User: What is the target, and where does the binder sit?

Target sequence: MKALISTLTIAVLALASCKAYKDVQEPEFRDVENVRLIDVGLLESKAGADLVYYNPNSFTVTLSSARGDVYVDDKYLGRFELEDKVSVKKRAEFIIPAILKIDNIGALKNQNEIYKKKEVKIRIDGVARLTKTGFSKEIPIKYEKMESVDKLRSILSRSK

Starting binder: QRRRRSDDEEVEEFAEEFFEAVEEKAAKGGEDGAEFALAARYSLPYIALFILILKRLRRRRRQ

Predicted starting complex, target first:
């Protein structure tokens, strides 16, 4: 099914993206850079990273915001957010400056579980906002996978 | 030219920086700062896990 209404070119593109997915290719993850400690707060610890992606599409959009919640084994751990908006240029690499905020109390409460298991389930639920020429669209951010924690234990053995 | 690119080493360096920041805040924060800065140490495992997840995702792409 093609676009039903086309009063504006941008509106048609948004409708096609919503309905079909097949006209829009997902960004390709390329690298993570500039991992940094931002703050060790009393209730929250903050770290940042620059996520390098490639936009294979022939259109340019702005990633205006992204935020969401982060869970470990279905228990709330913290949240992430976009540090600053990003111009996602057509057929080019772009960098997403992301901030991870971990709830210190939640981390304390869940510490024994992460040390006792070989894998944990990481779940992320959030939204990204894309804008172009007075138009905006929210895209869900979903991630849910079992992740190995074996290397984590090796690194943490130094922390004792 | 330099070459230092073990993903594990990068995470270890971040962890060292994290612990130094926690100790500094505990030393400066008085009674309340010390208590909450101690609790902050439990956040490092999760931050490190996410760094490792991102590094693993990069490796998967190269296949």
């Amino acid at each position: 099914m093609k676009a039903l209404i086309s009063t504006l070119t941008i509106a048609v593109l948004a409708l096609a993206s919503c309905k079909a997915y097949k006209d829009v290719q997902e960004p390709e993850f390329r690298d993570v850079e500039n991992v940094r400690l931002i703050d060790v707060g009393l209730l929250e610890s903050k770290a940042g990273a620059d996520l390098v992606y490639y936009n294979p599409n022939s259109f340019t959009v702005t990633l205006s915001s992204a935020r969401g919640d982060v869970y470990v084994d279905d228990k709330y751990l913290g949240r992430f957010e976009l540090e600053d908006k990003v111009s996602v240029k057509k057929r080019a690499e772009f960098i997403i400056p992301a901030i991870l905020k971990i709830d210190n109390i939640g981390a304390l409460k869940n510490q024994n579980e992460i040390y006792k298991k070989k894998e944990v389930k990481i779940r992320i639920d959030g939204v990204a906002r894309l804008t172009k020429t007075g138009f905006s669209k929210e895209i869900p951010i979903k991630y849910e996978k079992m992740e190995s924690v074996d290397k984590l234990r090796s690194i943490l053995s130094r922390s004792k | 030219q330099r070459r230092r690119r073990s993903d594990d080493e990068e995470v270890e360096e971040f962890a060292e920086e994290f612990f130094e920041a926690v100790e500094e805040k505990a030393a400066k924060g008085g009674e309340d700062g010390a208590e909450f800065a101690l609790a902050a140490r439990y956040s490092l495992p999760y931050i490190a896990l996410f760094i490792l997840i991102l590094k693993r995702l990069r490796r998967r792409r190269r296949q």

Model: The target is a Bacteroidota protein containing a late embryogenesis abundant LEA-2 domain. Its site is largely hydrophobic, spanning strand residues such as Leu37, Val40 and Ile102 and helical residues such as Leu108, Leu152 and Ile155. The 63-residue minibinder lays two helices against it. All structures and effects here are computed rather than measured, with each effect drawn from a comparison of predicted interfaces.

User: With the starting binder as the reference, what does editing it with Glu10Trp + Phe18Thr do?

Model: The calculation strongly disfavors it. In the binder's first helix, Glu10 only grazes target Val35, while Phe18 rests against target Leu37, Val40 and Ser45. The mutant cannot be placed reliably, but threonine is plausibly too small to cover that patch.

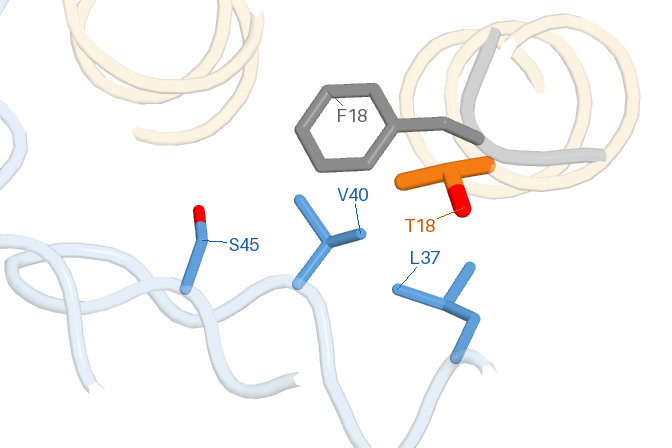
Phe18Thr overlaid on the reference pose by target Leu37, Val40 and Ser45, with the old side chain gray, the new orange and target residues blue. Throughout, dashed lines are the polar contacts of just the one model drawn; only those that persist from model to model count as bonds in the text.

User: What about Phe14Tyr + Glu17Arg + Lys25Arg?

Model: This mutant is predicted to be strongly deleterious. Binder Phe14 touches target Val35, Arg36, Leu37 and Ala47, whereas tyrosine keeps only Val35, perhaps because its hydroxyl suits the greasy surface poorly. Binder Arg17 trades target Leu37 for a hydrogen bond to the Val35 backbone, and binder Arg25 retains the salt bridge to target Asp39.

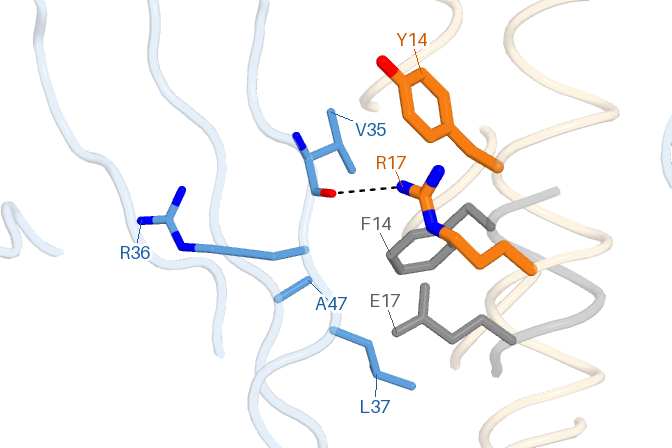
Phe14Tyr and Glu17Arg with target Val35, Arg36, Leu37 and Ala47.

User: And Ala21Val + Ser43Gly?

Model: It is disfavored by the calculation. Binder Val21 adds contact with target Leu37, but Gly43, in the binder's second helix, gives up serine's packing against target Ile102 and hydrogen bond to Asn104. Glycine may also loosen the helix.

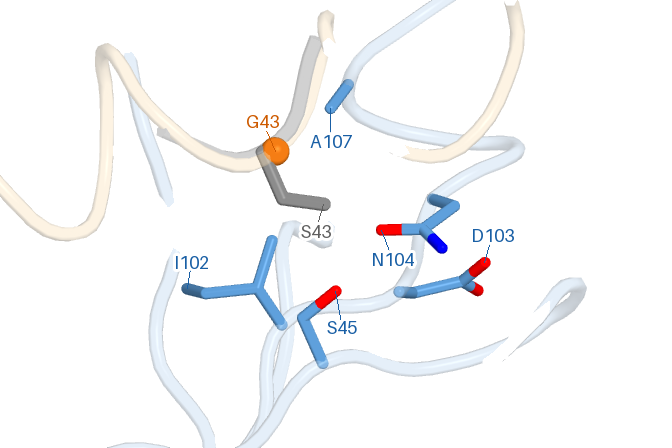
Ser43Gly near target Ile102, Asn104 and Ala107.

User: How does Val11Ala + Leu54Met + Arg58Gln fare?

Model: A large deleterious effect is predicted. In the reference, binder Val11 meets target Ile155, binder Leu54 nestles among target Phe29, Val32 and Leu51, and binder Arg58 pairs with target Asp31. The mutant's placement is uncertain, though neutral glutamine cannot keep that salt bridge.

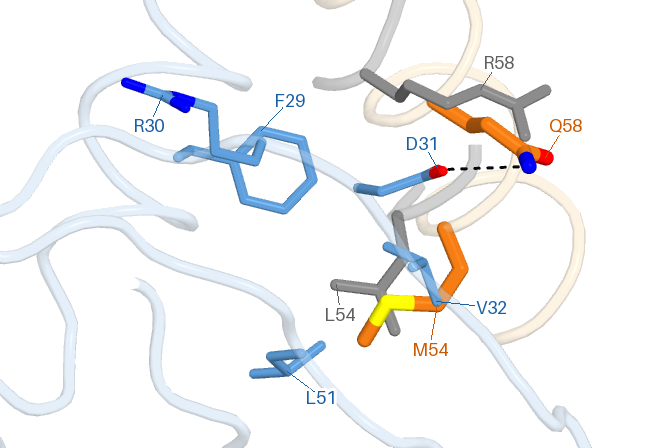
Leu54Met and Arg58Gln with target Phe29, Asp31, Val32 and Leu51.

User: What happens with Glu17Asp + Phe18Ile?

Model: The pair is strongly disfavored by the calculation. The shorter binder Asp17 loses target Leu37, while binder Ile18 reaches that leucine but no longer target Val40 or Ser45. Binder Phe14 also loses contacts, suggesting that the first helix sits less snugly.

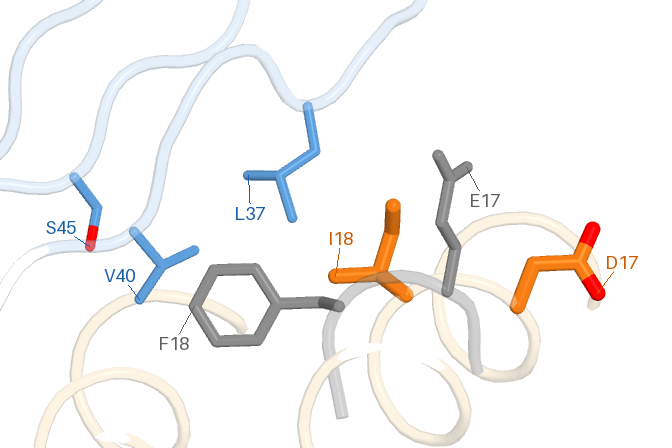
Phe18Ile and Glu17Asp beside target Leu37, Val40 and Ser45.

User: And Phe14Tyr + Ala48Arg?

Model: It is predicted to be strongly deleterious, and no dependable arrangement emerges. Binder Ala48 lies at the edge of target Leu152, where a long, charged arginine may fit badly. The tyrosine could also disturb packing around target Leu37.

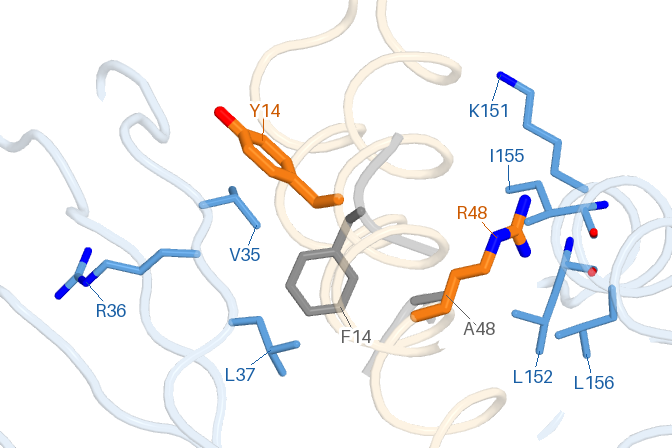
Phe14Tyr and Ala48Arg overlaid on the reference pose near target Val35, Leu37, Leu152 and Ile155.

User: What does Val11Tyr + Glu17Tyr + Arg61Gln do?

Model: The calculation disfavors it heavily. Binder Tyr11 keeps target Ile155 and adds Lys151, and Gln61 in the binder's tail finds target Ile5. However, binder Tyr17 loses target Leu37, and binder Phe14 leaves target Arg36, Leu37 and Ala47. Those losses seem to outweigh the gains.

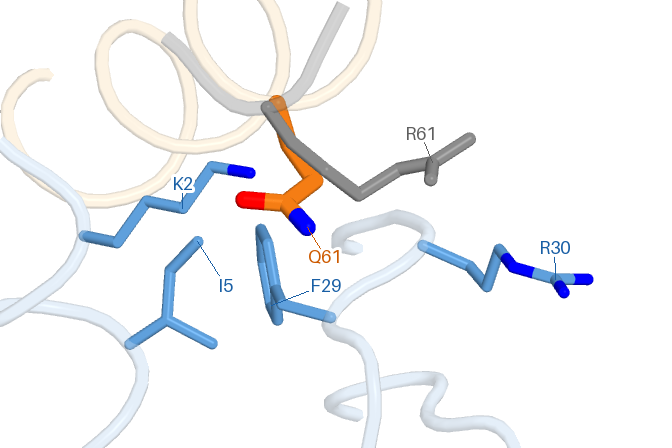
Arg61Gln with target Lys2, Ile5, Phe29 and Arg30.

User: How about Lys25Asn + Ser43Met?

Model: The predicted effect is strongly deleterious. Binder Lys25 forms a salt bridge with target Asp39, which asparagine cannot do, and methionine may crowd serine's spot beside target Ile102. The mutant's own contacts are too uncertain to check either idea.

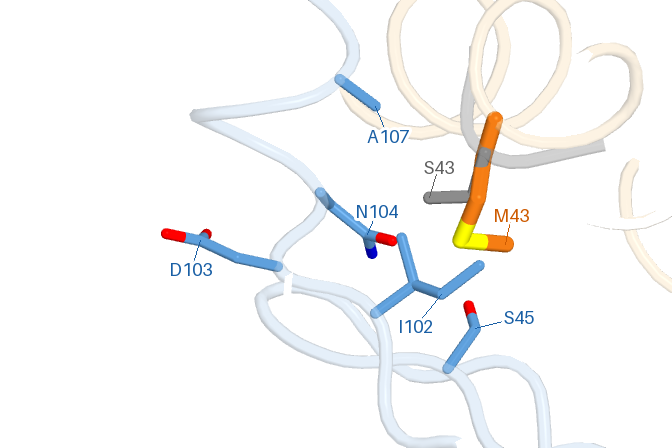
Ser43Met among target Ser45, Ile102 and Asn104.

User: And Glu17Trp + Arg56His?

Model: This is strongly disfavored by the calculation, which finds no trustworthy placement. Bulky tryptophan replaces a glutamate lying against target Leu37. Histidine, shorter and mostly neutral, probably cannot sustain binder Arg56's salt bridge to target Glu147.

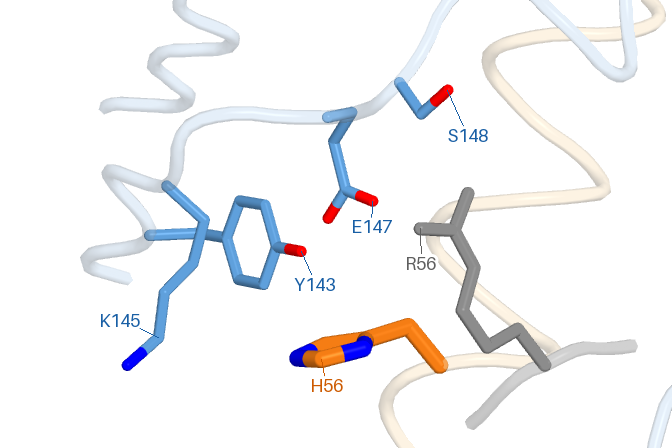
Arg56His near target Tyr143, Lys145, Glu147 and Ser148.

User: What about Asp8Asn + Ser43Gly?

Model: It is predicted to be deleterious. Binder Asn8 touches target Ile155 in place of aspartate's salt bridge to target Lys151, and binder Gly43 again only skims target Ile102 and Asn104. Either loss could contribute.

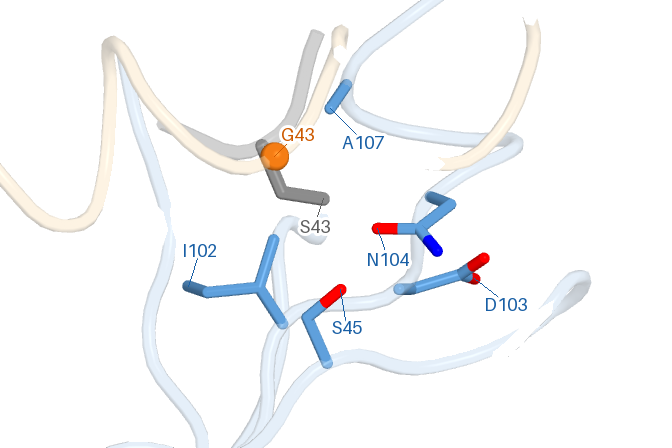
Ser43Gly beside target Ser45, Ile102 and Asn104.

User: How does Leu49Arg + Ile51Thr compare?

Model: The calculation disfavors it by a wide margin. Binder Leu49 sits among target Ile122, Val149 and Leu152, and binder Ile51 against target Val35. Putting a charge and a hydroxyl into these nonpolar surroundings is probably costly, although the mutant's position is unresolved.

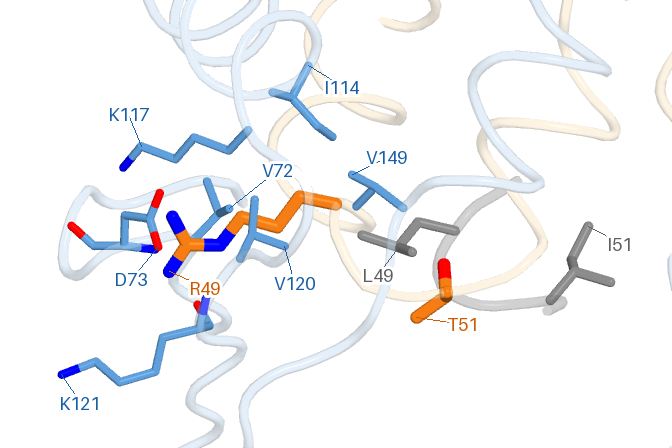
Leu49Arg and Ile51Thr overlaid on the reference pose near target Val72, Ile114, Val120 and Val149.

User: And Ile51Val + Lys55Tyr?

Model: This mutant is predicted to be deleterious. Binder Val51 retains target Val35, and binder Tyr55 keeps target Val32 while adding Val35, so the local contacts do not explain it. Farther away, binder Phe18 loses target Ser45.

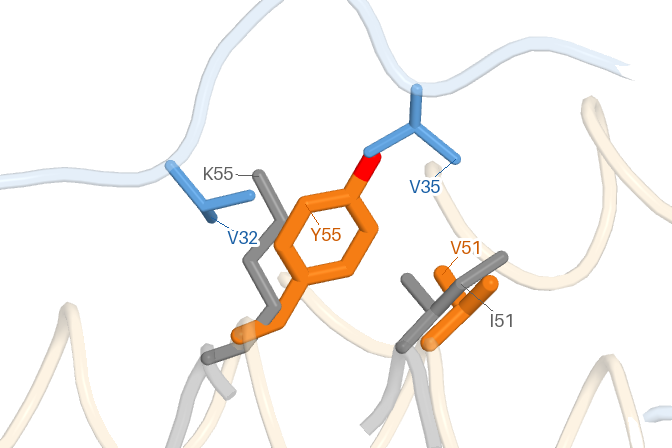
Lys55Tyr and Ile51Val with target Val32 and Val35.

User: What happens with Phe18Met + Ala40Thr + Arg56Tyr?

Model: The calculation strongly disfavors it and leaves its contacts uncertain. The edits remove the ring against target Leu37 and Val40, enlarge a side chain close to target Gly41, and erase the charge facing target Glu147. Their effects cannot be separated.

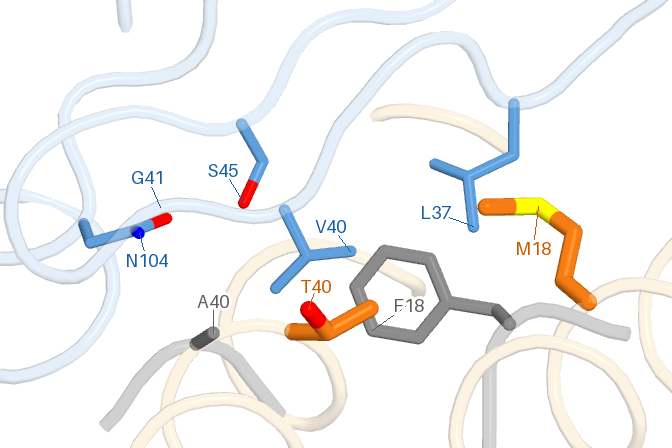
Phe18Met and Ala40Thr near target Leu37, Val40, Gly41 and Ser45.

User: What about Arg4His + Phe36Tyr?

Model: It is predicted to be beneficial and becomes the reference. Binder position 4 has no stable target contact before or after. Binder Tyr36 keeps target Leu42 but loses Leu43, while binder Lys25 gains target Leu42. These small shifts do not clearly explain the benefit.

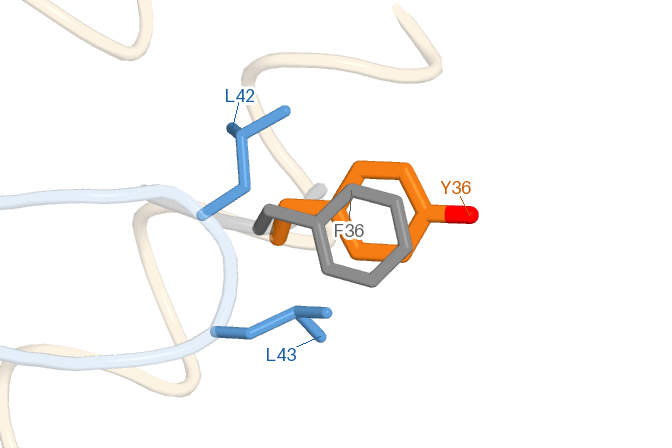
Phe36Tyr beside target Leu42 and Leu43.

User: On that reference, what does Phe18Tyr + Tyr42Ser + Ser43Ala do?

Model: The calculation favors it, so these edits also join the reference. Binder Tyr18 preserves the ring's packing and adds a hydrogen bond to target Ser45. Binder Ser42 keeps target Ala107 and Leu108 but releases Gln111. Binder Ala43 loses the hydrogen bond to target Asn104 yet, unlike glycine, stays against target Ile102 and suits a helix. Binder Tyr36 also gains a hydrogen bond to the target Val40 backbone. No edit can be credited alone.

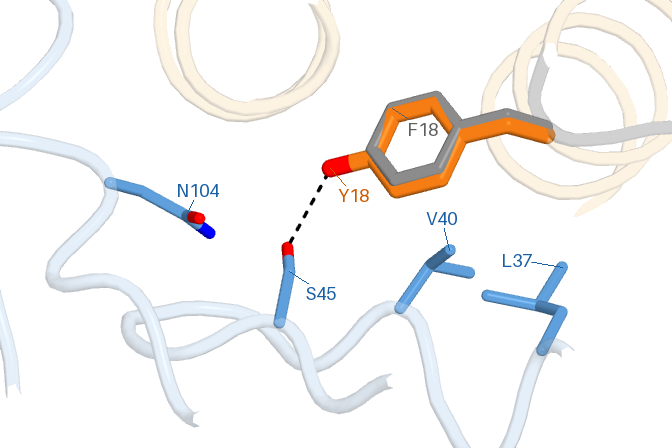
Phe18Tyr with target Leu37, Val40, Ser45 and Asn104.

User: And Glu17Asp + Ala39Ile + Leu44Ala?

Model: Against the updated reference, it is predicted to be deleterious. Binder Ile39 keeps target Asn104 and adds Ile105, but binder Asp17 scarcely reaches target Leu37, and binder Ala44 loses target Leu156. Binder Tyr36's hydrogen bond also disappears. Shortening these side chains may cost more than isoleucine adds.

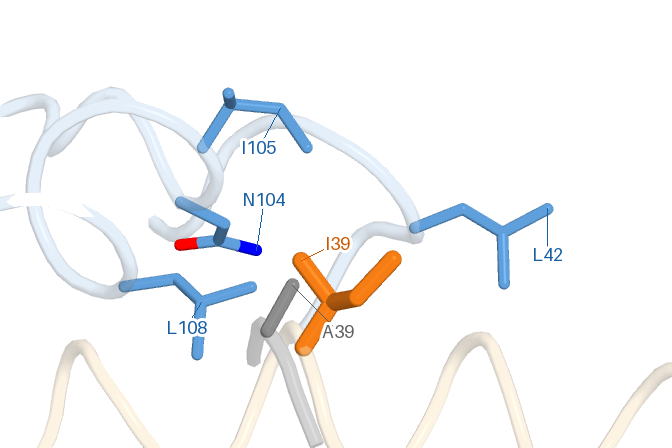
Ala39Ile near target Leu42, Asn104, Ile105 and Leu108.

User: Which design comes out best overall?

Model: The one carrying Arg4His + Phe18Tyr + Phe36Tyr + Tyr42Ser + Ser43Ala, which the calculation strongly favors over the start and places with confidence.

Final binder: QRRHRSDDEEVEEFAEEYFEAVEEKAAKGGEDGAEYALAARSALPYIALFILILKRLRRRRRQ

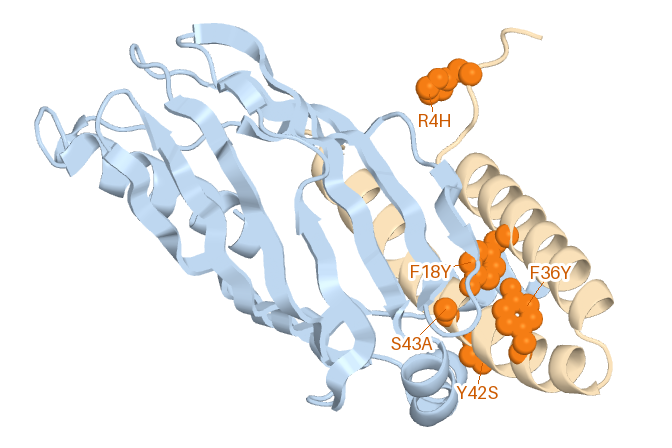
The final complex, with the target pale blue, the binder pale orange and side chains changed from the start as orange spheres.

User: What does this target want from a binder?

Model: The predictions favor broad hydrophobic coverage, though every mutant combines edits, so individual preferences are inferred. On the binder's first helix, they favor Phe14 and an aromatic ring at 18 over the patch around target Leu37, with tyrosine able to bond to target Ser45. On the second, they favor binder Tyr36, a small helix-friendly residue at 43, and nonpolar side chains at 44, 49, 51 and 54. Binder Tyr46 and Phe50 also pack extensively but are untested.

Binder Asp8, Arg56 and Arg58 supply charges complementary to target Lys151, Glu147 and Asp31. The predictions disfavor mutants that neutralize those binder charges, replace Glu17, remove the ring at 18, or put tyrosine at 14, glycine or methionine at 43, or arginine at 48 or 49.